User: The target is tellurium resistance protein TehB from Sulfurovum sp.

Target sequence: MAIEDKERWNTKYQNKQTPNLPTEIVKEYASFSSGKVALDVACGLGRHSKYLAKQGFKVDALDISSVAISKLQNIENITAIEVDFDTYTLQKEKYDLIVCTYYLERKIFSQMIDALKPNGILIMETFIQHAINEREPSNPLFMLHSGELESFFKKRCEILHIKEWIDSDYQGFKTMKTSMVARKKRE

Starting minibinder: QSREEAREETIDVIRELTRNIWKKYGGDVAAAKKEIRLQVLSIALQSGLFNEAEAEQLVKEGYAMR

Structure prediction before any mutation:
């Protein structure tokens, strides 16, 4: 799985098959962070890392793709690291802001909360399983379910934003998406 | 967060979503069970907190919530 993901994403990044602009949710909610230490989970070619760096954040940009990470070297305020989240553990209470878009790894949900400082902000946006989706997933066990983000994160976070809507994937197919902004509760 | 706390929170998520599935399908029991199984296995196994036997037990418990 990890090596197959790495090769697949390296090919996509070399062919520039991924979006290069920050998402609206990150642009709208990054300023809710009270501090400037950020994590970009599965950062790809770094659209969010670059945006956040320009907003004054010091960004850890983590991705499995060596191609993506190589393209992020030597950029001011970005520390780009090749990682496999199957084996990598996030440092606890390090980040004021975590961004995780179009990447699903349930094993790191609790780790992302733990990696936030108190009152830290998590921004997520990704696909969810729905009958309207025009593309079938390669493995349906890797799909997020309607209401799952809110149900999980409300246990330890205050939910500042939650939305599910019909949109298009990067190839134009209908897909249901979700976005969430959560603030870590004091524990 | 302790592993035991993470497991309990995950079970709570599973139960909440399962209630919503039963409401969604009304009397279509076969369709509801199919979705419950996919949802429970997705969440339980991909969390890294449950083995296969535990995840199957959670599926059976979800069926019983009808």
């Amino acid at each position: 799985m990890a090596i197959e993901d790495k090769e697949r994403w390296n090919t996509k990044y070399q062919n520039k098959q991924t979006p290069n602009l920050p998402t609206e949710i990150v642009k709208e909610y990054a300023s809710f962070s009270s501090g400037k230490v950020a994590l970009d989970v599965a950062c790809g070619l770094g659209r969010h890392s670059k945006y956040l760096a320009k907003q004054g954040f010091k960004v850890d940009a983590l991705d499995i793709s060596s191609v993506a990470i190589s393209k992020l070297q030597n950029i001011e305020n970005i520390t780009a690291i090749e990682v496999d989240f199957d084996t990598y553990t996030l440092q606890k209470e390090k980040y004021d802001l975590i961004v995780c878009t179009y990447y699903l790894e349930r094993k790191i949900f609790s780790q992302m909360i733990d990696a936030l400082k108190p009152n830290g902000i998590l921004i997520m946006e990704t696909f969810i399983q729905h009958a309207i989706n025009e593309r079938e997933p390669s493995n349906p066990l890797f799909m997020l379910h309607s209401g799952e983000l809110e149900s999980f994160f409300k246990k330890r976070c205050e939910i500042l934003h939650i939305k599910e809507w019909i949109d298009s994937d990067y190839q134009g197919f209908k897909t249901m998406k979700t976005s969430m902004v959560a603030r870590k509760k004091r524990e | 967060q302790s592993r035991e706390e993470a497991r309990e929170e995950t079970i709570d998520v599973i139960r909440e979503l399962t209630r919503n599935i039963w409401k969604k399908y009304g009397g279509d029991v076969a369709a509801a069970k199919k979705e419950i199984r996919l949802q429970v296995l997705s969440i339980a196994l991909q969390s890294g907190l449950f083995n296969e036997a535990e995840a199957e037990q959670l599926v059976k418990e979800g069926y019983a919530m009808r």

Model: All structures and outcomes here are computed, with each gain or loss judged from a predicted interface rather than an experiment.

User: What happens if the binder takes leucine 38 to valine and isoleucine 43 to tyrosine?

Model: Leu38 rests against the target's Pro140 and His145, and Ile43 against its Glu148. The mutant scores far below the starting design. No reliable binding arrangement emerges, so contacts cannot show which mutation is responsible.

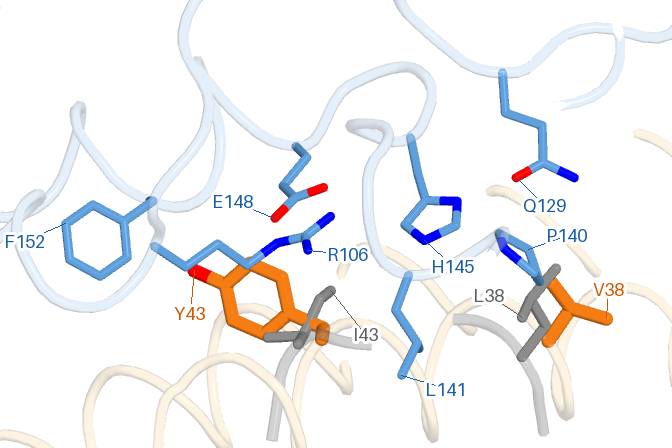
Leucine 38 to valine and isoleucine 43 to tyrosine near target Pro140, His145 and Glu148, with old side chains gray, new ones orange and target residues blue. Here and below, any dashes link polar atoms that lie close in one sampled model; the text goes by what most predictions agree on, which may be fewer bonds.

User: What about glutamate 9 to leucine with glutamine 39 to glutamate?

Model: Glu9 lies against the target's Lys155, and Gln39 against its His145. This pair brings a large predicted loss, leaving the binder's placement uncertain. Removing a negative charge near the lysine or adding one near the histidine could contribute.

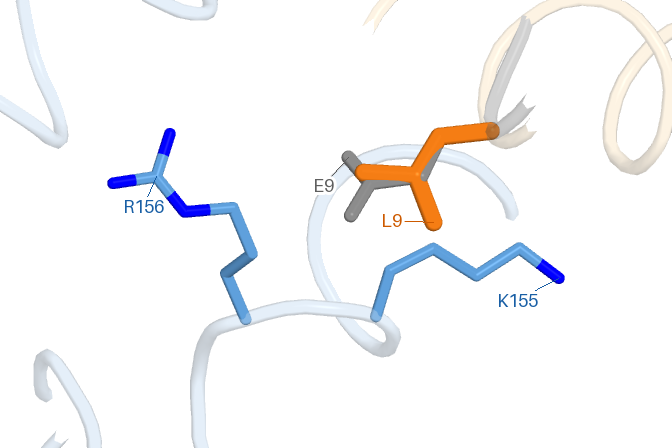
Glutamate 9 to leucine, overlaid on the earlier pose beside target Lys155 and Arg156.

User: And threonine 10 to asparagine with asparagine 51 to threonine?

Model: Neither original residue touches the target consistently. The mutant scores above the start and becomes the working design. Asn10 grazes the target's Phe152, while Thr51, in a loop, makes no steady contact. The binder's Ser42 gains packing against target His145 and a hydrogen bond to the target's Leu141 backbone, so the benefit may be indirect.

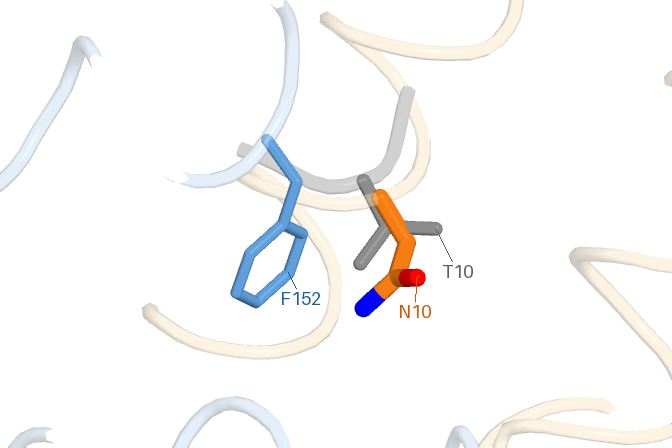
Threonine 10 to asparagine beside target Phe152.

User: How do glutamine 39 to asparagine and isoleucine 43 to methionine fare?

Model: These second-helix positions meet the target's His145 and Glu148, respectively. The result is a predicted loss against the working design. Both replacements keep those partners, while binder Ser42 loses its new hydrogen bond. The altered side-chain shapes may fit less well, though the contacts don't settle it.

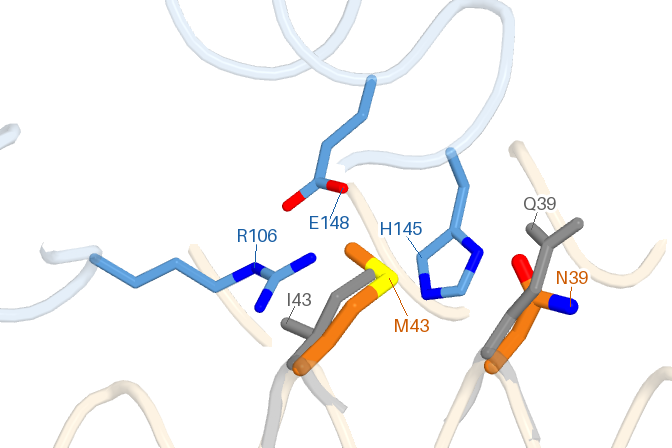
Glutamine 39 to asparagine and isoleucine 43 to methionine near target Arg106, His145 and Glu148.

User: What of glutamine 1 to methionine with leucine 17 to isoleucine?

Model: Gln1 hydrogen-bonds to the target's Ser110 and Arg156, and Leu17 leans on its Glu148. This mutant falls far below the working design, with no dependable model of the complex. Methionine cannot reproduce glutamine's side-chain hydrogen bonds, and isoleucine branches closer to the helix backbone; either might matter.

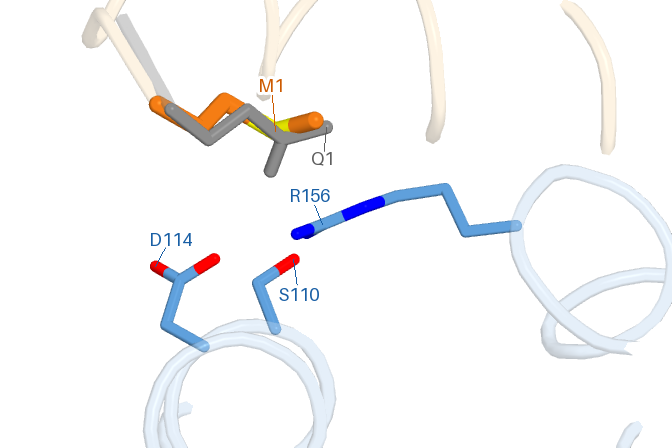
Glutamine 1 to methionine near target Ser110, Asp114 and Arg156.

User: What does glutamine 39 to methionine do?

Model: Gln39 sits against the target's His145. Replacing it gives a large predicted gain, and Met39 joins the working design. It touches the same histidine, and its flexible, nonpolar chain plausibly fits the ring better than an amide does. Binder Ser42 again loses its bond to the target's Leu141 backbone, so that bond appears dispensable.

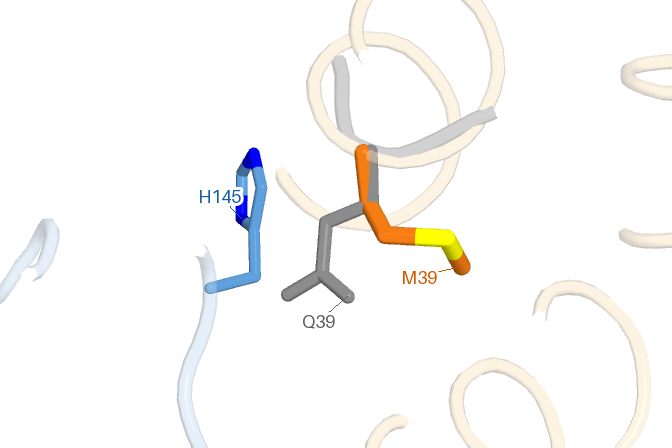
Glutamine 39 to methionine beside target His145.

User: And glutamate 16 to alanine?

Model: Glu16, on the first helix, hydrogen-bonds to the target's Ser151 and forms a salt bridge with its Lys154. The predicted loss is large. Ala16 only brushes that serine and has no charge to pair with the lysine, suggesting that these polar links matter.

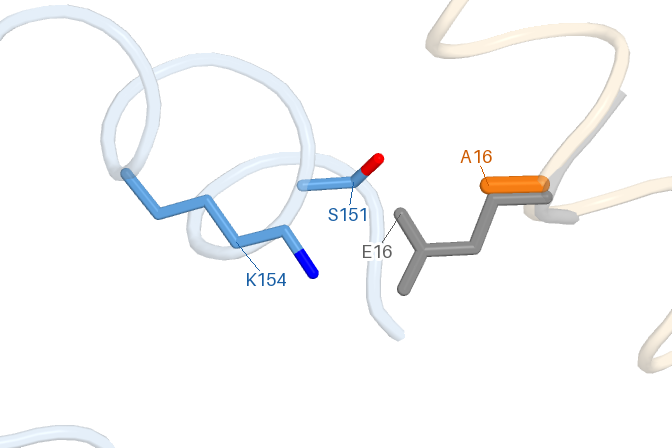
Glutamate 16 to alanine near target Ser151 and Lys154.

User: How about leucine 38 to serine with methionine 39 to alanine?

Model: Both residues contact the target's His145, and Leu38 also meets its Pro140. The pair scores far below the working design. Ser38 now hydrogen-bonds to the histidine and Ala39 still touches it, but binder Ser42 loses its bond there. Two small side chains probably cover this patch poorly.

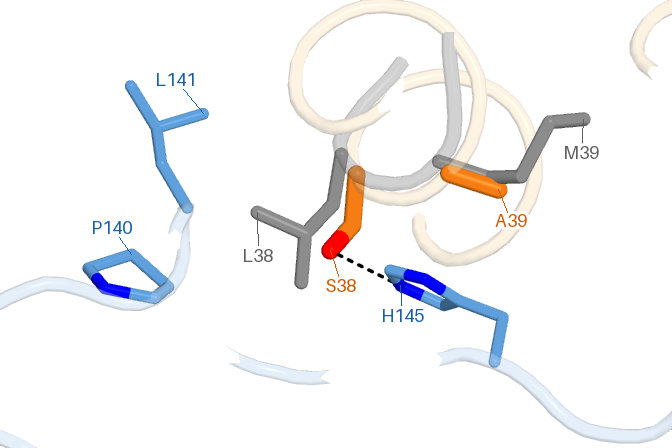
Leucine 38 to serine and methionine 39 to alanine near target Pro140, Leu141 and His145.

User: What follows from glutamate 9 to glutamine with glutamate 16 to tryptophan?

Model: Glu9 contacts the target's Lys155, while Glu16 bonds with its Ser151 and Lys154. A large predicted loss follows. Gln9 keeps its partner and adds packing on target Phe152, plus a hydrogen bond to that residue's backbone. Trp16 merely skims its two partners. As with alanine, losing the polar links at position 16 is the likely cost.

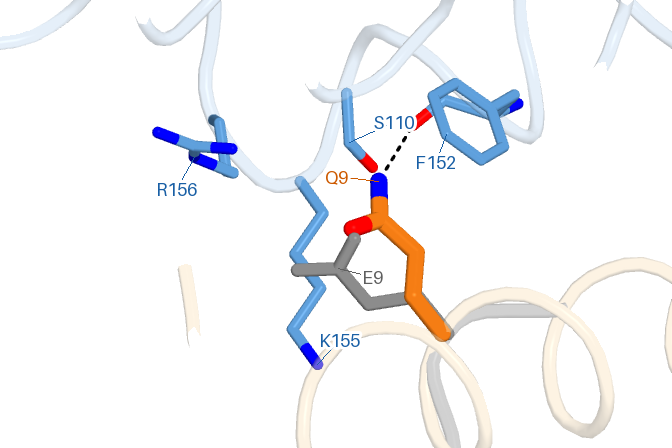
Glutamate 9 to glutamine near target Phe152 and Lys155.

User: And serine 42 to threonine?

Model: Ser42 nestles against the target's Leu141 and hydrogen-bonds to its His145. The mutant lands far below the working design. Thr42 keeps the packing but loses the hydrogen bond, and binder Gln46 loses contact with target Phe142. The added methyl group may keep the hydroxyl from pointing toward the histidine.

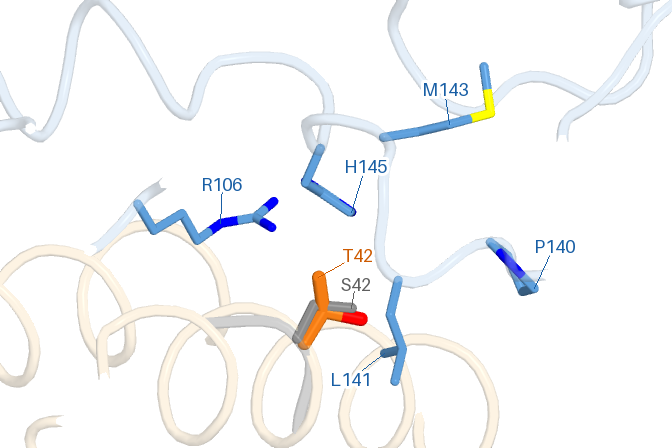
Serine 42 to threonine near target Leu141 and His145.

User: What about glutamate 16 to tyrosine with serine 42 to glutamate?

Model: Glu16 engages the target's Ser151 and Lys154, and Ser42 its Leu141 and His145. Together the mutations cause a large predicted loss, and the binder cannot be placed with confidence. Both positions are sensitive when changed alone, so both may contribute.

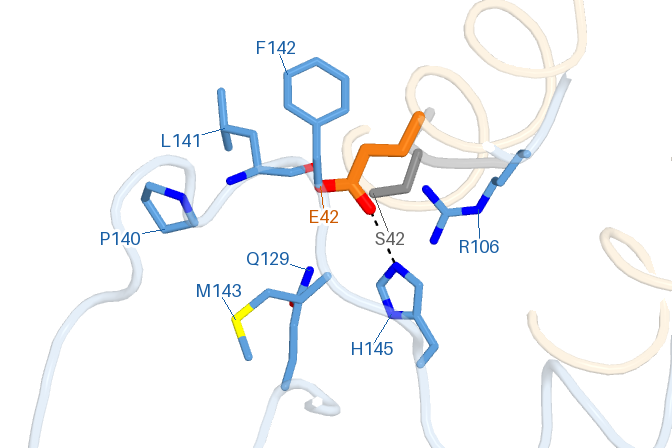
Serine 42 to glutamate near target Arg106, Leu141 and His145.

User: How does leucine 38 to serine do by itself?

Model: Leu38 covers the target's Pro140 and His145. This mutant scores below the working design. Ser38 loses the proline and scarcely reaches the histidine, consistent with a need for nonpolar bulk. The loss is milder than when methionine 39 to alanine accompanies it, which supports a role for binder Met39.

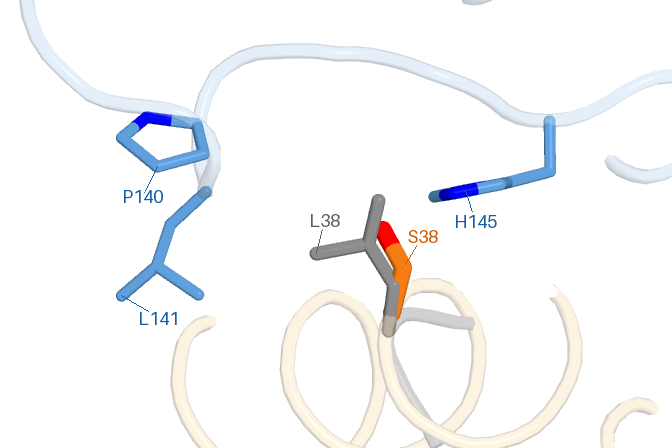
Leucine 38 to serine near target Pro140, Leu141 and His145.

User: And leucine 38 to arginine?

Model: Again Leu38 starts against the target's Pro140 and His145. Here the predicted loss is large. Arg38 touches target Gln129 and His145 but leaves the proline. Binder Gln46 gains hydrogen bonds to target Leu104 and Arg106 while losing Phe142. A long, charged chain seems a poor substitute for leucine, despite the extra bonds elsewhere.

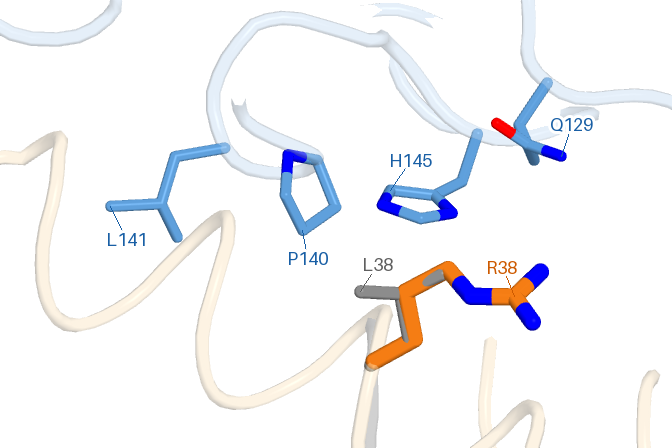
Leucine 38 to arginine near target Gln129, Pro140 and His145.

User: What happens with serine 42 to arginine and isoleucine 43 to glutamine?

Model: Ser42 meets the target's Leu141 and His145, and Ile43 currently rests on its Arg106 and Glu148. The mutant comes out far below the working design, without a trustworthy pose. Arginine may crowd the space serine occupies, but the two effects cannot be separated.

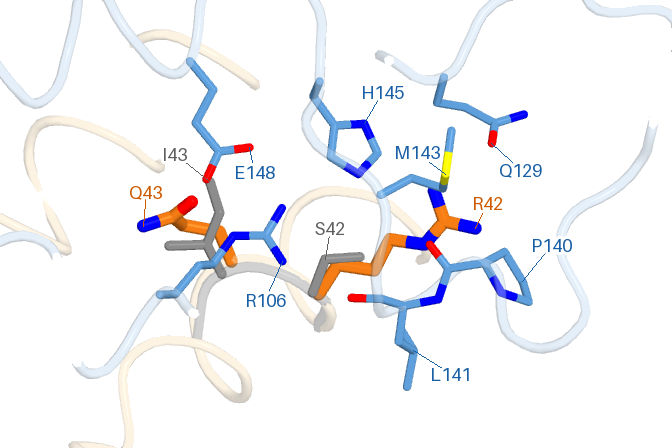
Serine 42 to arginine and isoleucine 43 to glutamine, overlaid on the earlier pose near target Arg106, His145 and Glu148.

User: And alanine 6 to methionine with glutamine 46 to glycine?

Model: Ala6 has no steady partner, while Gln46 lies against the target's Arg106, Leu141 and Phe142. The pair yields a predicted gain, and both mutations are kept. Met6 reaches target Ser110, and Gly46 lightly touches target Glu105, Arg106 and Lys107. Hydrogen bonds form from binder Gln1 to target Arg156 and from the binder's Ser42 backbone to target Arg106. Methionine may add packing while glycine makes room for Arg106, though neither is tested alone.

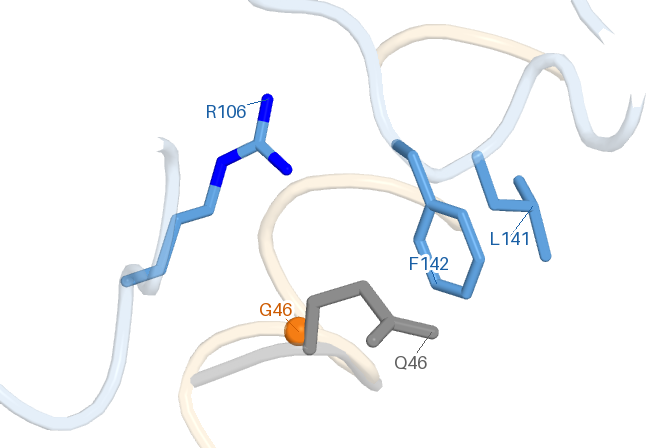
Glutamine 46 to glycine near target Arg106, Leu141 and Phe142.

User: Which design is best overall?

Model: That last mutant, which scores far above the start. It carries alanine 6 to methionine, threonine 10 to asparagine, glutamine 39 to methionine, glutamine 46 to glycine and asparagine 51 to threonine, and its interface is confidently predicted.

Final sequence: QSREEMREENIDVIRELTRNIWKKYGGDVAAAKKEIRLMVLSIALGSGLFTEAEAEQLVKEGYAMR

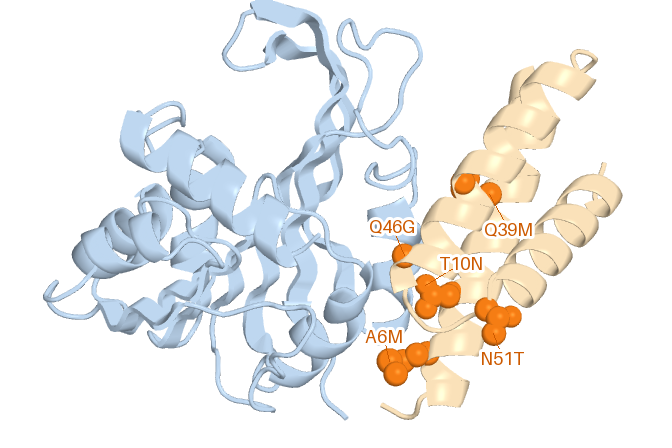
The final complex, with the target pale blue, the binder pale orange and side chains that differ from the start as orange spheres.

User: What does this target want from a binder?

Model: On the binder's second helix, the predictions favor nonpolar Leu38 over the target's Pro140 and His145, Met39 against that histidine, and small Ser42 hydrogen-bonding to it. On the first helix, they favor acidic Glu16 facing the target's Ser151 and Lys154.

Around these, binder Val13, Leu17 and Ile43 supply nonpolar packing, Glu9 and Asp12 meet target Lys155, and binder Gln1 bonds to target Ser110 and Arg156, though none is tested singly. The binder's Met6 and Gly46 are supported only as a pair, as are Asn10 and Thr51.

The predictions argue against removing the charge at binder position 16, enlarging Ser42, or trading Leu38 for a small polar or long charged residue, even when new hydrogen bonds appear elsewhere.